The target is a lipoprotein SmpA/OmlA domain-containing protein from Nitrospiraceae.

Target sequence: MDEFEAGIGQLTQDDLIRQFGYPQRLKKLPTGSEVWDYEFLAGNSRCVGYRVYFDENRRSQRWEPQGCRSDR

Starting nanobody sequence: QVQLQESGGGLVQAGGSLRLSCAASGSSISDLGVGWYRQAPGKQREFVAISLSRGTNVAGSVKGRFTISRDNAKNTVYLQMNSLEPEDTAVYYCNVYLSSSSYWGQGTQVTVSA

Predicted complex (target, then binder):
């Protein structure tokens, strides 16, 4: 299991920033919850993207694959 | 279980470059996240960059200037720091994540003069 994936379900928003840095994008869903898009770039132009969902206590709840954006 | 040794720090003029190294021993880093963090006097330690087995992330304040890379054969992670600014002055620490534990080096001083 990837180091980032292993942290989802345990780490809060503050923990994620401290350990992995800021996400590339944050957005607010109509429900008021936040969704964070992380992108991890490999040297060969490969990219691994994650969309991370949080519970009401700002703890990471789950992730799903997310396509990386080439320009932000 | 894992020992980390940072090196490559020093005094450099603004606009200059340094390459930091984080050599690990006691365990292979090929499947581990290795990151760089820095702490300036009177401030909290902040994230700089991380190399995961599948990719990297870099703090926005240093994006385009700093590049993280790894050499699994040498069990070492590098931070190439270009276009250095006085604000980059800090002690730079590397850290390895090992499941539920993290291991820190002793740090290397980087000082950027105007």
């Amino acid at each position: 299991m990837d180091e980032f994936e292993a942290g989802i379900g345990q780490l809060t928003q503050d923990d994620l920033i401290r350990q992995f840095g800021y996400p590339q994008r944050l957005k607010k869903l109509p429900t008021g919850s936040e969704v964070w898009d992380y992108e991890f770039l490999a040297g060969n132009s490969r990219c691994v993207g994650y969309r991370v969902y949080f519970d009401e206590n700002r703890r990471s709840q789950r992730w799903e694959p997310q396509g990386c954006r080439s320009d932000r | 279980q894992v020992q980390l040794q940072e090196s490559g720090g020093g005094l450099v003029q603004a606009g200059g470059s340094l390459r930091l190294s984080c050599a690990a021993s006691g365990s292979s880093i090929s499947d581990l996240g290795v990151g760089w963090y820095r702490q300036a006097p009177g401030k909290q330690r902040e994230f700089v960059a991380i190399s995961l087995s599948r990719g990297t992330n870099v703090a926005g304040s240093v994006k385009g200037r700093f590049t993280i890379s790894r050499d699994n054969a040498k069990n070492t992670v590098y931070l190439q720091m270009n276009s250095l600014e006085p604000e980059d002055t800090a002690v730079y620490y590397c850290n390895v994540y090992l499941s539920s534990s993290s291991y820190w080096g002793q740090g290397t001083q980087v000082t950027v003069s105007a």

Every structure and binding outcome described here is computed, and none has been measured.

The first design makes p.Leu52Glu + p.Tyr97His in the nanobody (numbered sequentially). Leu52, in CDR2, rests against target Glu3, Phe20 and Phe40, while Tyr97, in CDR3, meets target Gln19. Computed binding falls far below that of the starting sequence, and no reliable pose emerges. A carboxylate beside aromatic rings and an acid is a plausible cause, though the histidine may contribute.

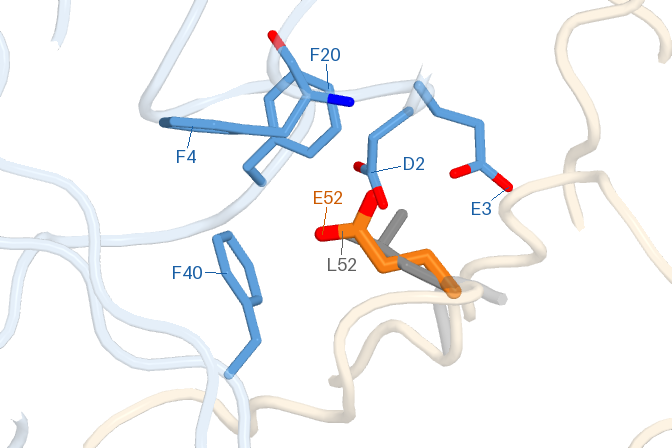
The p.Leu52Glu change is overlaid on the earlier pose, with the old side chain gray, the new one orange, and target residues including Glu3, Phe20 and Phe40 blue. Throughout, dashed lines are the polar contacts of just the one model drawn; a bond that most other predictions lack is treated as absent in the text.

The next design is p.Leu52Glu + p.Ser53Arg. Next to the leucine, Ser53 hydrogen-bonds to target Glu3 through both backbone and side chain. The pair is predicted to be very harmful. The complex is uncertain, and an adjacent positive charge evidently does not rescue a design carrying Glu52.

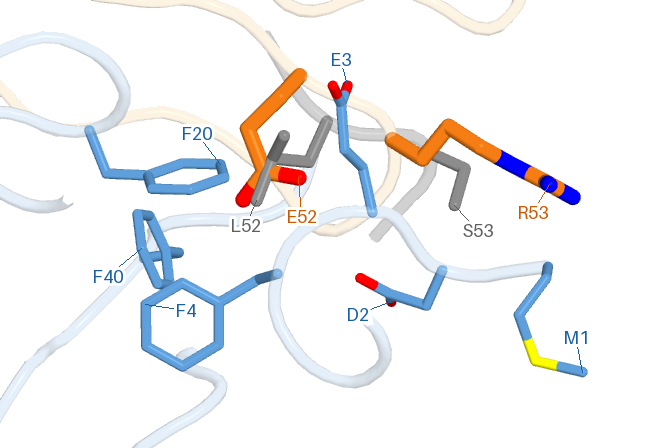
The changes p.Leu52Glu + p.Ser53Arg appear with target Glu3, Phe20 and Phe40.

In p.Thr56Met, the affected CDR2 residue pairs its backbone with that of target Leu41 and also hydrogen-bonds to it through its hydroxyl. This design is a poorer predicted binder and cannot be placed with confidence. A compact, beta-branched side chain may support the strand-like pairing better than flexible methionine.

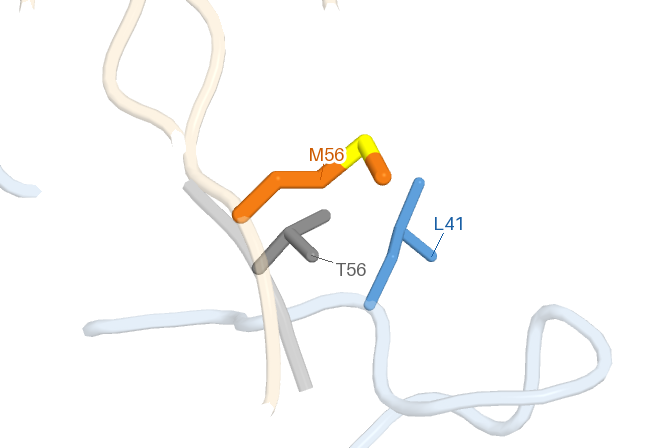
The p.Thr56Met change is shown beside target Leu41.

With p.Leu32Phe + p.Leu52Tyr, rings replace a CDR1 leucine that grazes target Glu3 and the CDR2 leucine lying against target Phe20 and Phe40. The result is far inferior by the score, with no dependable pose. Tyrosine may be too bulky at position 52, but neither change is tested alone.

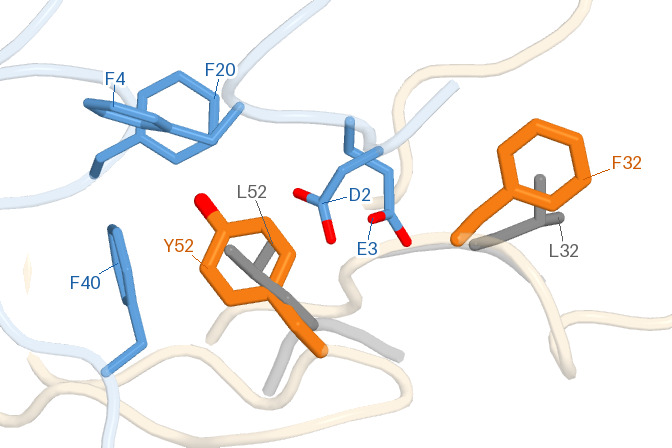
The changes p.Leu32Phe + p.Leu52Tyr are overlaid on the earlier pose near target Glu3, Phe20 and Phe40.

The design p.Arg54Ala + p.Thr56Ala shortens two CDR2 side chains. Arg54 lightly brushes target Asp2, Phe40, Ala42 and Val48, and Thr56 bonds to target Leu41. Computed binding goes down sharply. The arrangement is unresolved, but losing a positive charge near an acidic region, or branching at position 56, could be responsible.

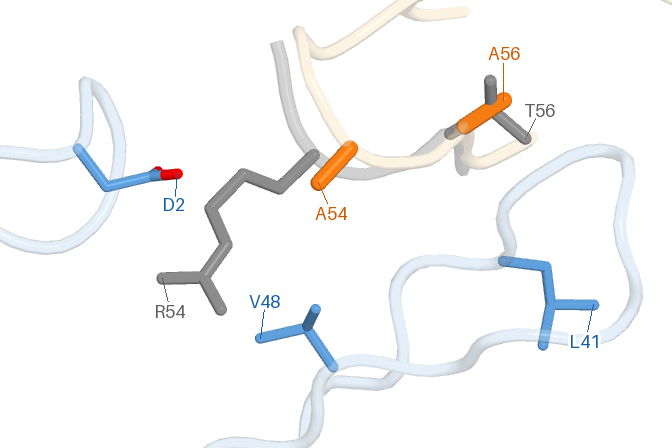
The changes p.Arg54Ala + p.Thr56Ala are superposed on the earlier pose with target Asp2, Leu41 and Val48.

Next, p.Thr56Val + p.Leu98Pro alters the partner of target Leu41 and a CDR3 leucine with no lasting target contact. This is a much better predicted binder and becomes the current lead. Val56 keeps the backbone pairing, so the hydroxyl appears dispensable, while Pro98 makes no steady contact. Elsewhere, binder Arg54 gains a salt bridge to target Glu5, and binder Tyr97 reaches target Glu3 and Leu11. Valine preserves branching and proline may stiffen CDR3, but the credit cannot be divided.

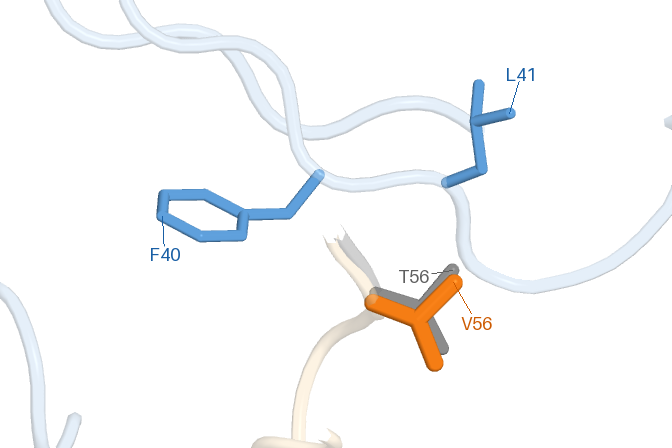
The p.Thr56Val change is shown with target Phe40 and Leu41.

On this background, p.Ser53Ala removes the hydroxyl that bonds to target Glu3. The change is predicted to be deleterious. Ala53 retains only the backbone hydrogen bond, which suggests that serine's bond to the acid is useful.

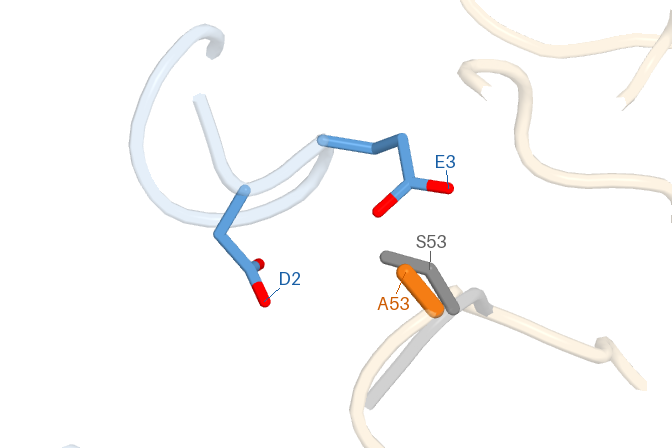
The p.Ser53Ala change appears beside target Asp2 and Glu3.

Two glycines acquire side chains in p.Gly33Ser + p.Gly55Tyr. Gly33, in CDR1, just reaches target Glu3, and Gly55, in CDR2, skims target Phe40, Leu41 and Ala42. By the score, the design is greatly inferior to the current lead. No trustworthy complex is found, perhaps because one or both sites need glycine's small size or backbone freedom.

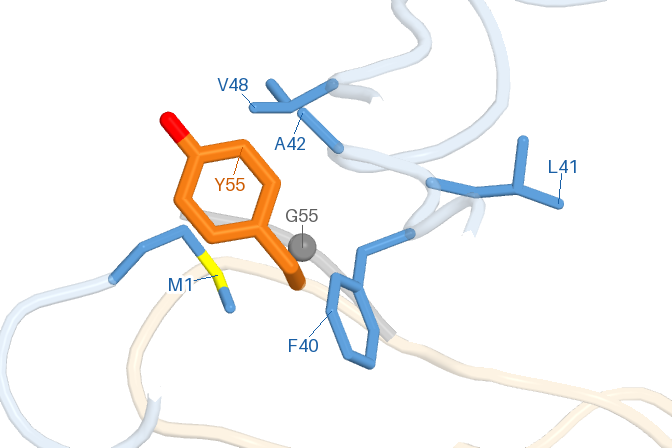
The p.Gly55Tyr change is drawn with target Phe40, Leu41 and Ala42.

In CDR1, p.Asp31Asn + p.Leu32Lys replaces residues that each make only glancing contact with target Glu3. Computed binding goes up, and both changes join the current lead. Asn31 remains peripheral, the Lys32 backbone hydrogen-bonds to target Glu3, and framework Tyr37 of the binder gains a hydrogen bond to target Gln19. Both changes make the loop more positive, which probably suits the target's acidic N-terminal stretch.

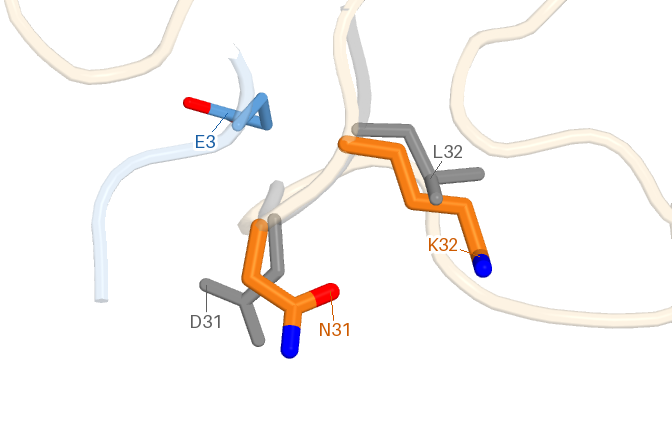
The changes p.Asp31Asn + p.Leu32Lys are shown near target Glu3.

The change p.Ile50Ser concerns a CDR2 side chain nestled against target Phe20. It is predicted to be highly deleterious, and the binding mode becomes uncertain. Small, polar serine probably cannot supply the nonpolar cover that isoleucine gives the ring.

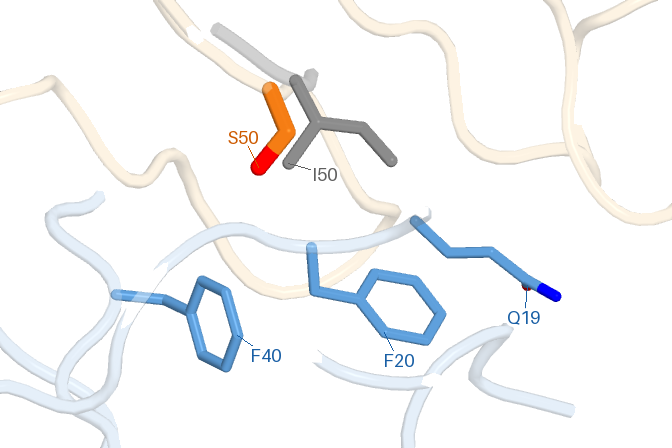
The p.Ile50Ser change appears with target Gln19, Phe20 and Phe40.

In p.Tyr97Lys, a flexible cation replaces a ring that now touches target Glu3, Leu11, Gln19 and Phe20. The design is superior by the score and becomes the current lead. Lys97 keeps only the Gln19 contact, but binder Pro98 settles against target Ala6 and Gly7, and binder Asn57 gains a hydrogen bond to the target Tyr22 backbone. Binder Tyr37 loses its recently gained bond, and binder Arg54 its packing against target Asp2. Removing the ring may let CDR3 sit closer to the target helix, and the added charge may also help.

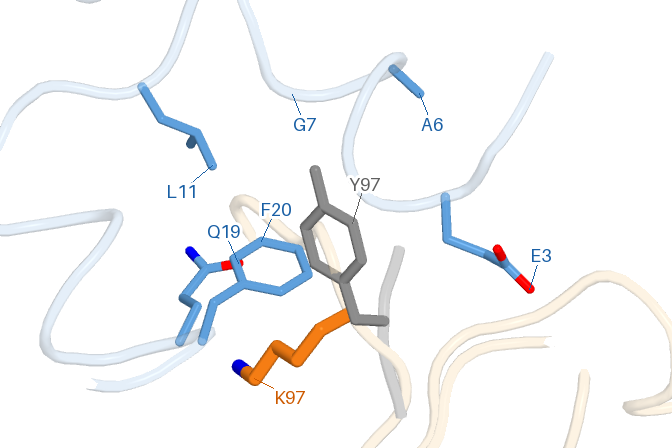
The p.Tyr97Lys change is shown among target Glu3, Ala6, Gly7, Leu11, Gln19 and Phe20.

The design p.Val56Thr + p.Pro98Leu restores two starting residues. Val56 pairs with target Leu41, and Pro98 now lies against target Glu3, Ala6, Gly7 and Phe20. Computed binding drops steeply. Thr56 regains its hydroxyl bond, but Leu98 merely grazes target Glu3. Binder Ser53 loses its bonds to that glutamate, and binder Leu52 shifts from it to target Asp2. Proline may help seat the neighboring interface, although these two changes again come together.

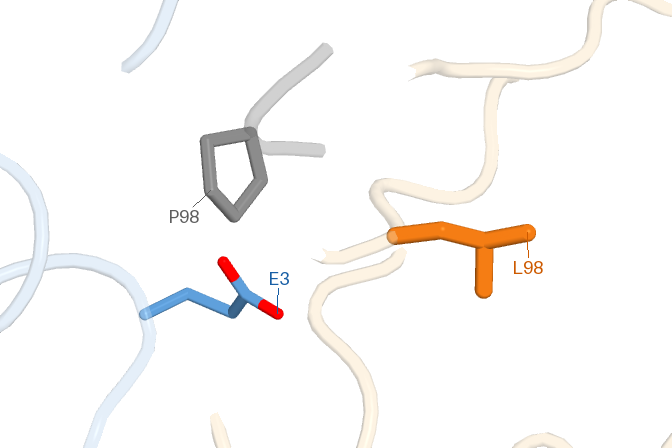
The p.Pro98Leu change is shown near target Glu3, with the old binder overlaid on the new pose.

With p.Lys32Met + p.Gly33Arg, the changes fall on a lysine whose backbone bonds to target Glu3 and a glycine at that acid's fringe. The outcome is a far poorer predicted binder with no convincing pose. Net charge is unchanged, so crowding at position 33 is a reasonable suspicion, consistent with the earlier design carrying serine there.

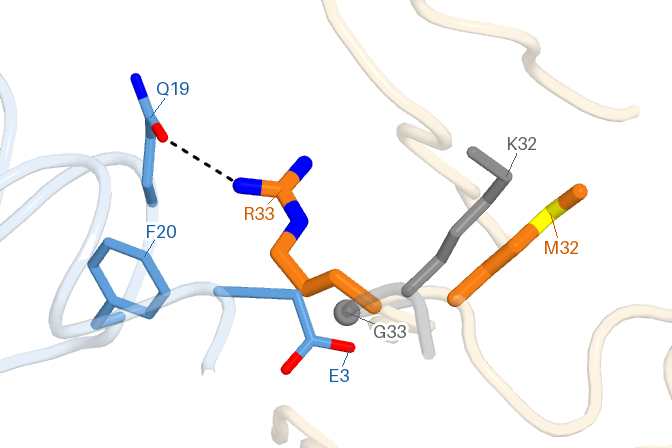
The changes p.Lys32Met + p.Gly33Arg appear with target Glu3, Gln19 and Phe20.

In p.Leu52Tyr + p.Val56Pro, the old residues contact the target's Phe20 and Phe40 patch and its Leu41 backbone, respectively. The combination is predicted to be severely harmful, leaving the complex ill-defined. Proline lacks an amide hydrogen and may disrupt backbone pairing, while tyrosine may again fit poorly.

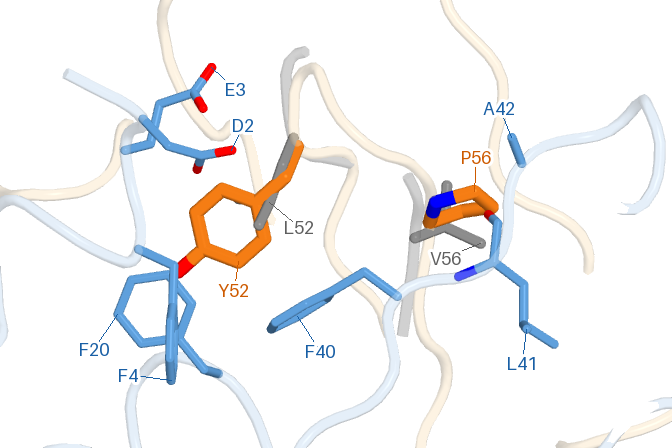
The changes p.Leu52Tyr + p.Val56Pro are overlaid on the earlier pose with target Phe20, Phe40 and Leu41.

The design p.Asn57Arg + p.Ser99Ile spans CDR2 and CDR3. Asn57 hydrogen-bonds to target Gln24 and the backbones of target Phe20 and Tyr22, and leans on target Phe40. The Ser99 backbone bonds to target Gln19. Computed binding goes down markedly. Arg57 keeps asparagine's partners and adds target Tyr38 and Glu39, and binder Gly33 gains a backbone bond to target Glu3. However, Ile99 has no steady contact, binder Arg54 loses its salt bridge to target Asp2 and its packing against target Val48, and binder Pro98 leaves target Ala6. Local gains seem to come at the expense of the wider fit.

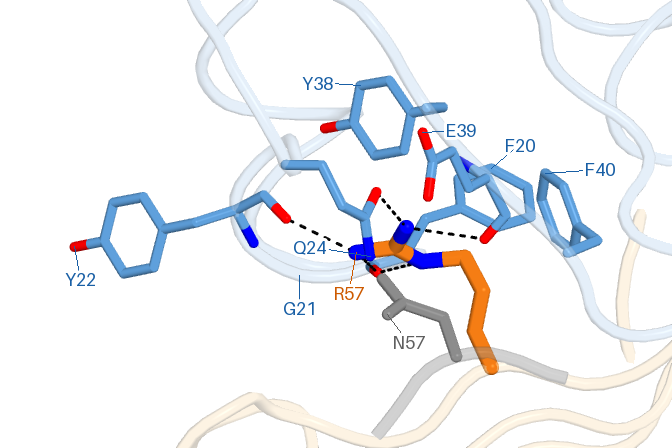
The p.Asn57Arg change is drawn with target Phe20, Tyr22, Gln24, Tyr38, Glu39 and Phe40.

The single change p.Leu52Arg replaces the leucine touching target Glu3, Phe20 and Phe40. It is far inferior by the score. Yet Arg52 forms a salt bridge with target Asp2, lies against target Phe4, Phe20, Phe40 and Tyr50, and hydrogen-bonds to that tyrosine, while binder Pro98 loses target Ala6. The contacts alone do not explain the decline, which may reflect the cost of burying a charge.

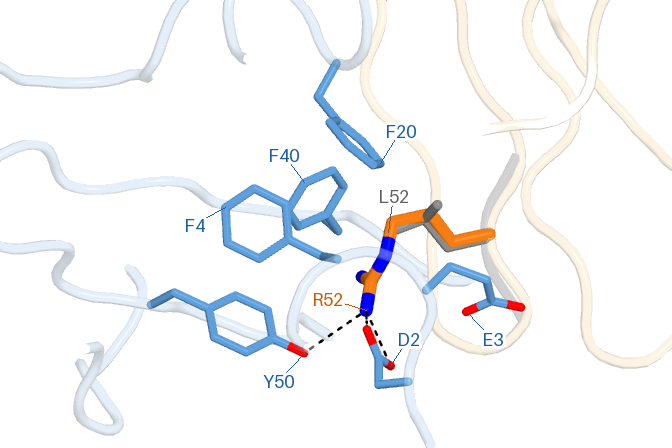
The p.Leu52Arg change is shown among target Asp2, Phe4, Phe20, Phe40 and Tyr50.

In p.Ile50Val + p.Leu52Lys, both old side chains cover target Phe20. This design is a much poorer predicted binder, and its placement is unreliable. Reduced nonpolar cover and a charge at position 52 are both plausible causes.

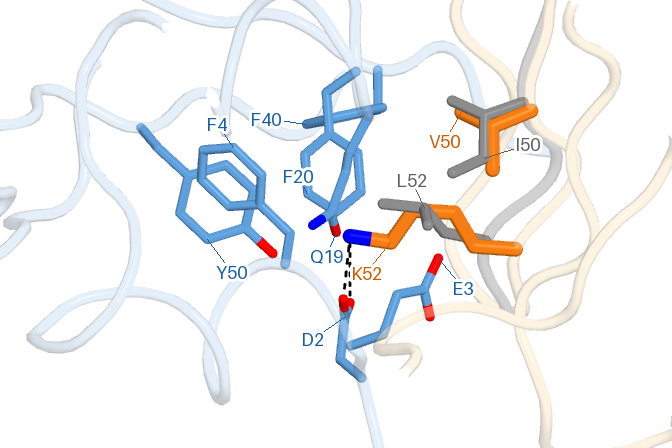
The changes p.Ile50Val + p.Leu52Lys appear with target Glu3, Gln19, Phe20 and Phe40.

The best design overall carries p.Asp31Asn + p.Leu32Lys + p.Thr56Val + p.Tyr97Lys + p.Leu98Pro. It is a far better predicted binder than the starting nanobody, with a confidently modelled interface.

Final sequence: QVQLQESGGGLVQAGGSLRLSCAASGSSISNKGVGWYRQAPGKQREFVAISLSRGVNVAGSVKGRFTISRDNAKNTVYLQMNSLEPEDTAVYYCNVKPSSSSYWGQGTQVTVSA

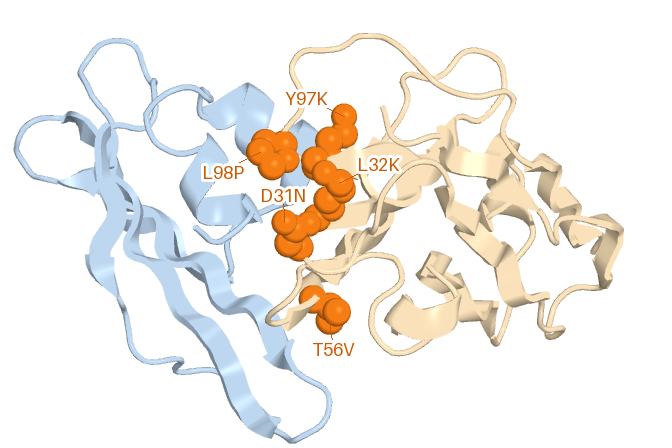
The whole final complex shows the target in pale blue and the binder in pale orange, with side chains that differ from the start as orange spheres.

For this target, the predictions favor an aliphatic core, with binder Ile50 against target Phe20 and binder Leu52 against target Phe20 and Phe40. The binder's framework Tyr37 and Phe47 flank this core at target Gln19, though neither is varied. Around it, the preferred binder has a serine hydroxyl at 53 for target Glu3, a beta-branched residue at 56 alongside target Leu41, and a compact asparagine at 57 for target Gln24 and nearby backbone. In CDR3, it has Pro98 against the target's N-terminal helix, with Lys97 and Ser99 meeting target Gln19.

Positive charge appears welcome at the rim, at binder positions 32, 54 and 97. The predictions argue against charge or a bulky ring at 52, a small polar residue at 50 and, less certainly because the changes are paired, side chains at glycines 33 and 55. They favor preserving the fit of the whole interface over adding contacts at any one position.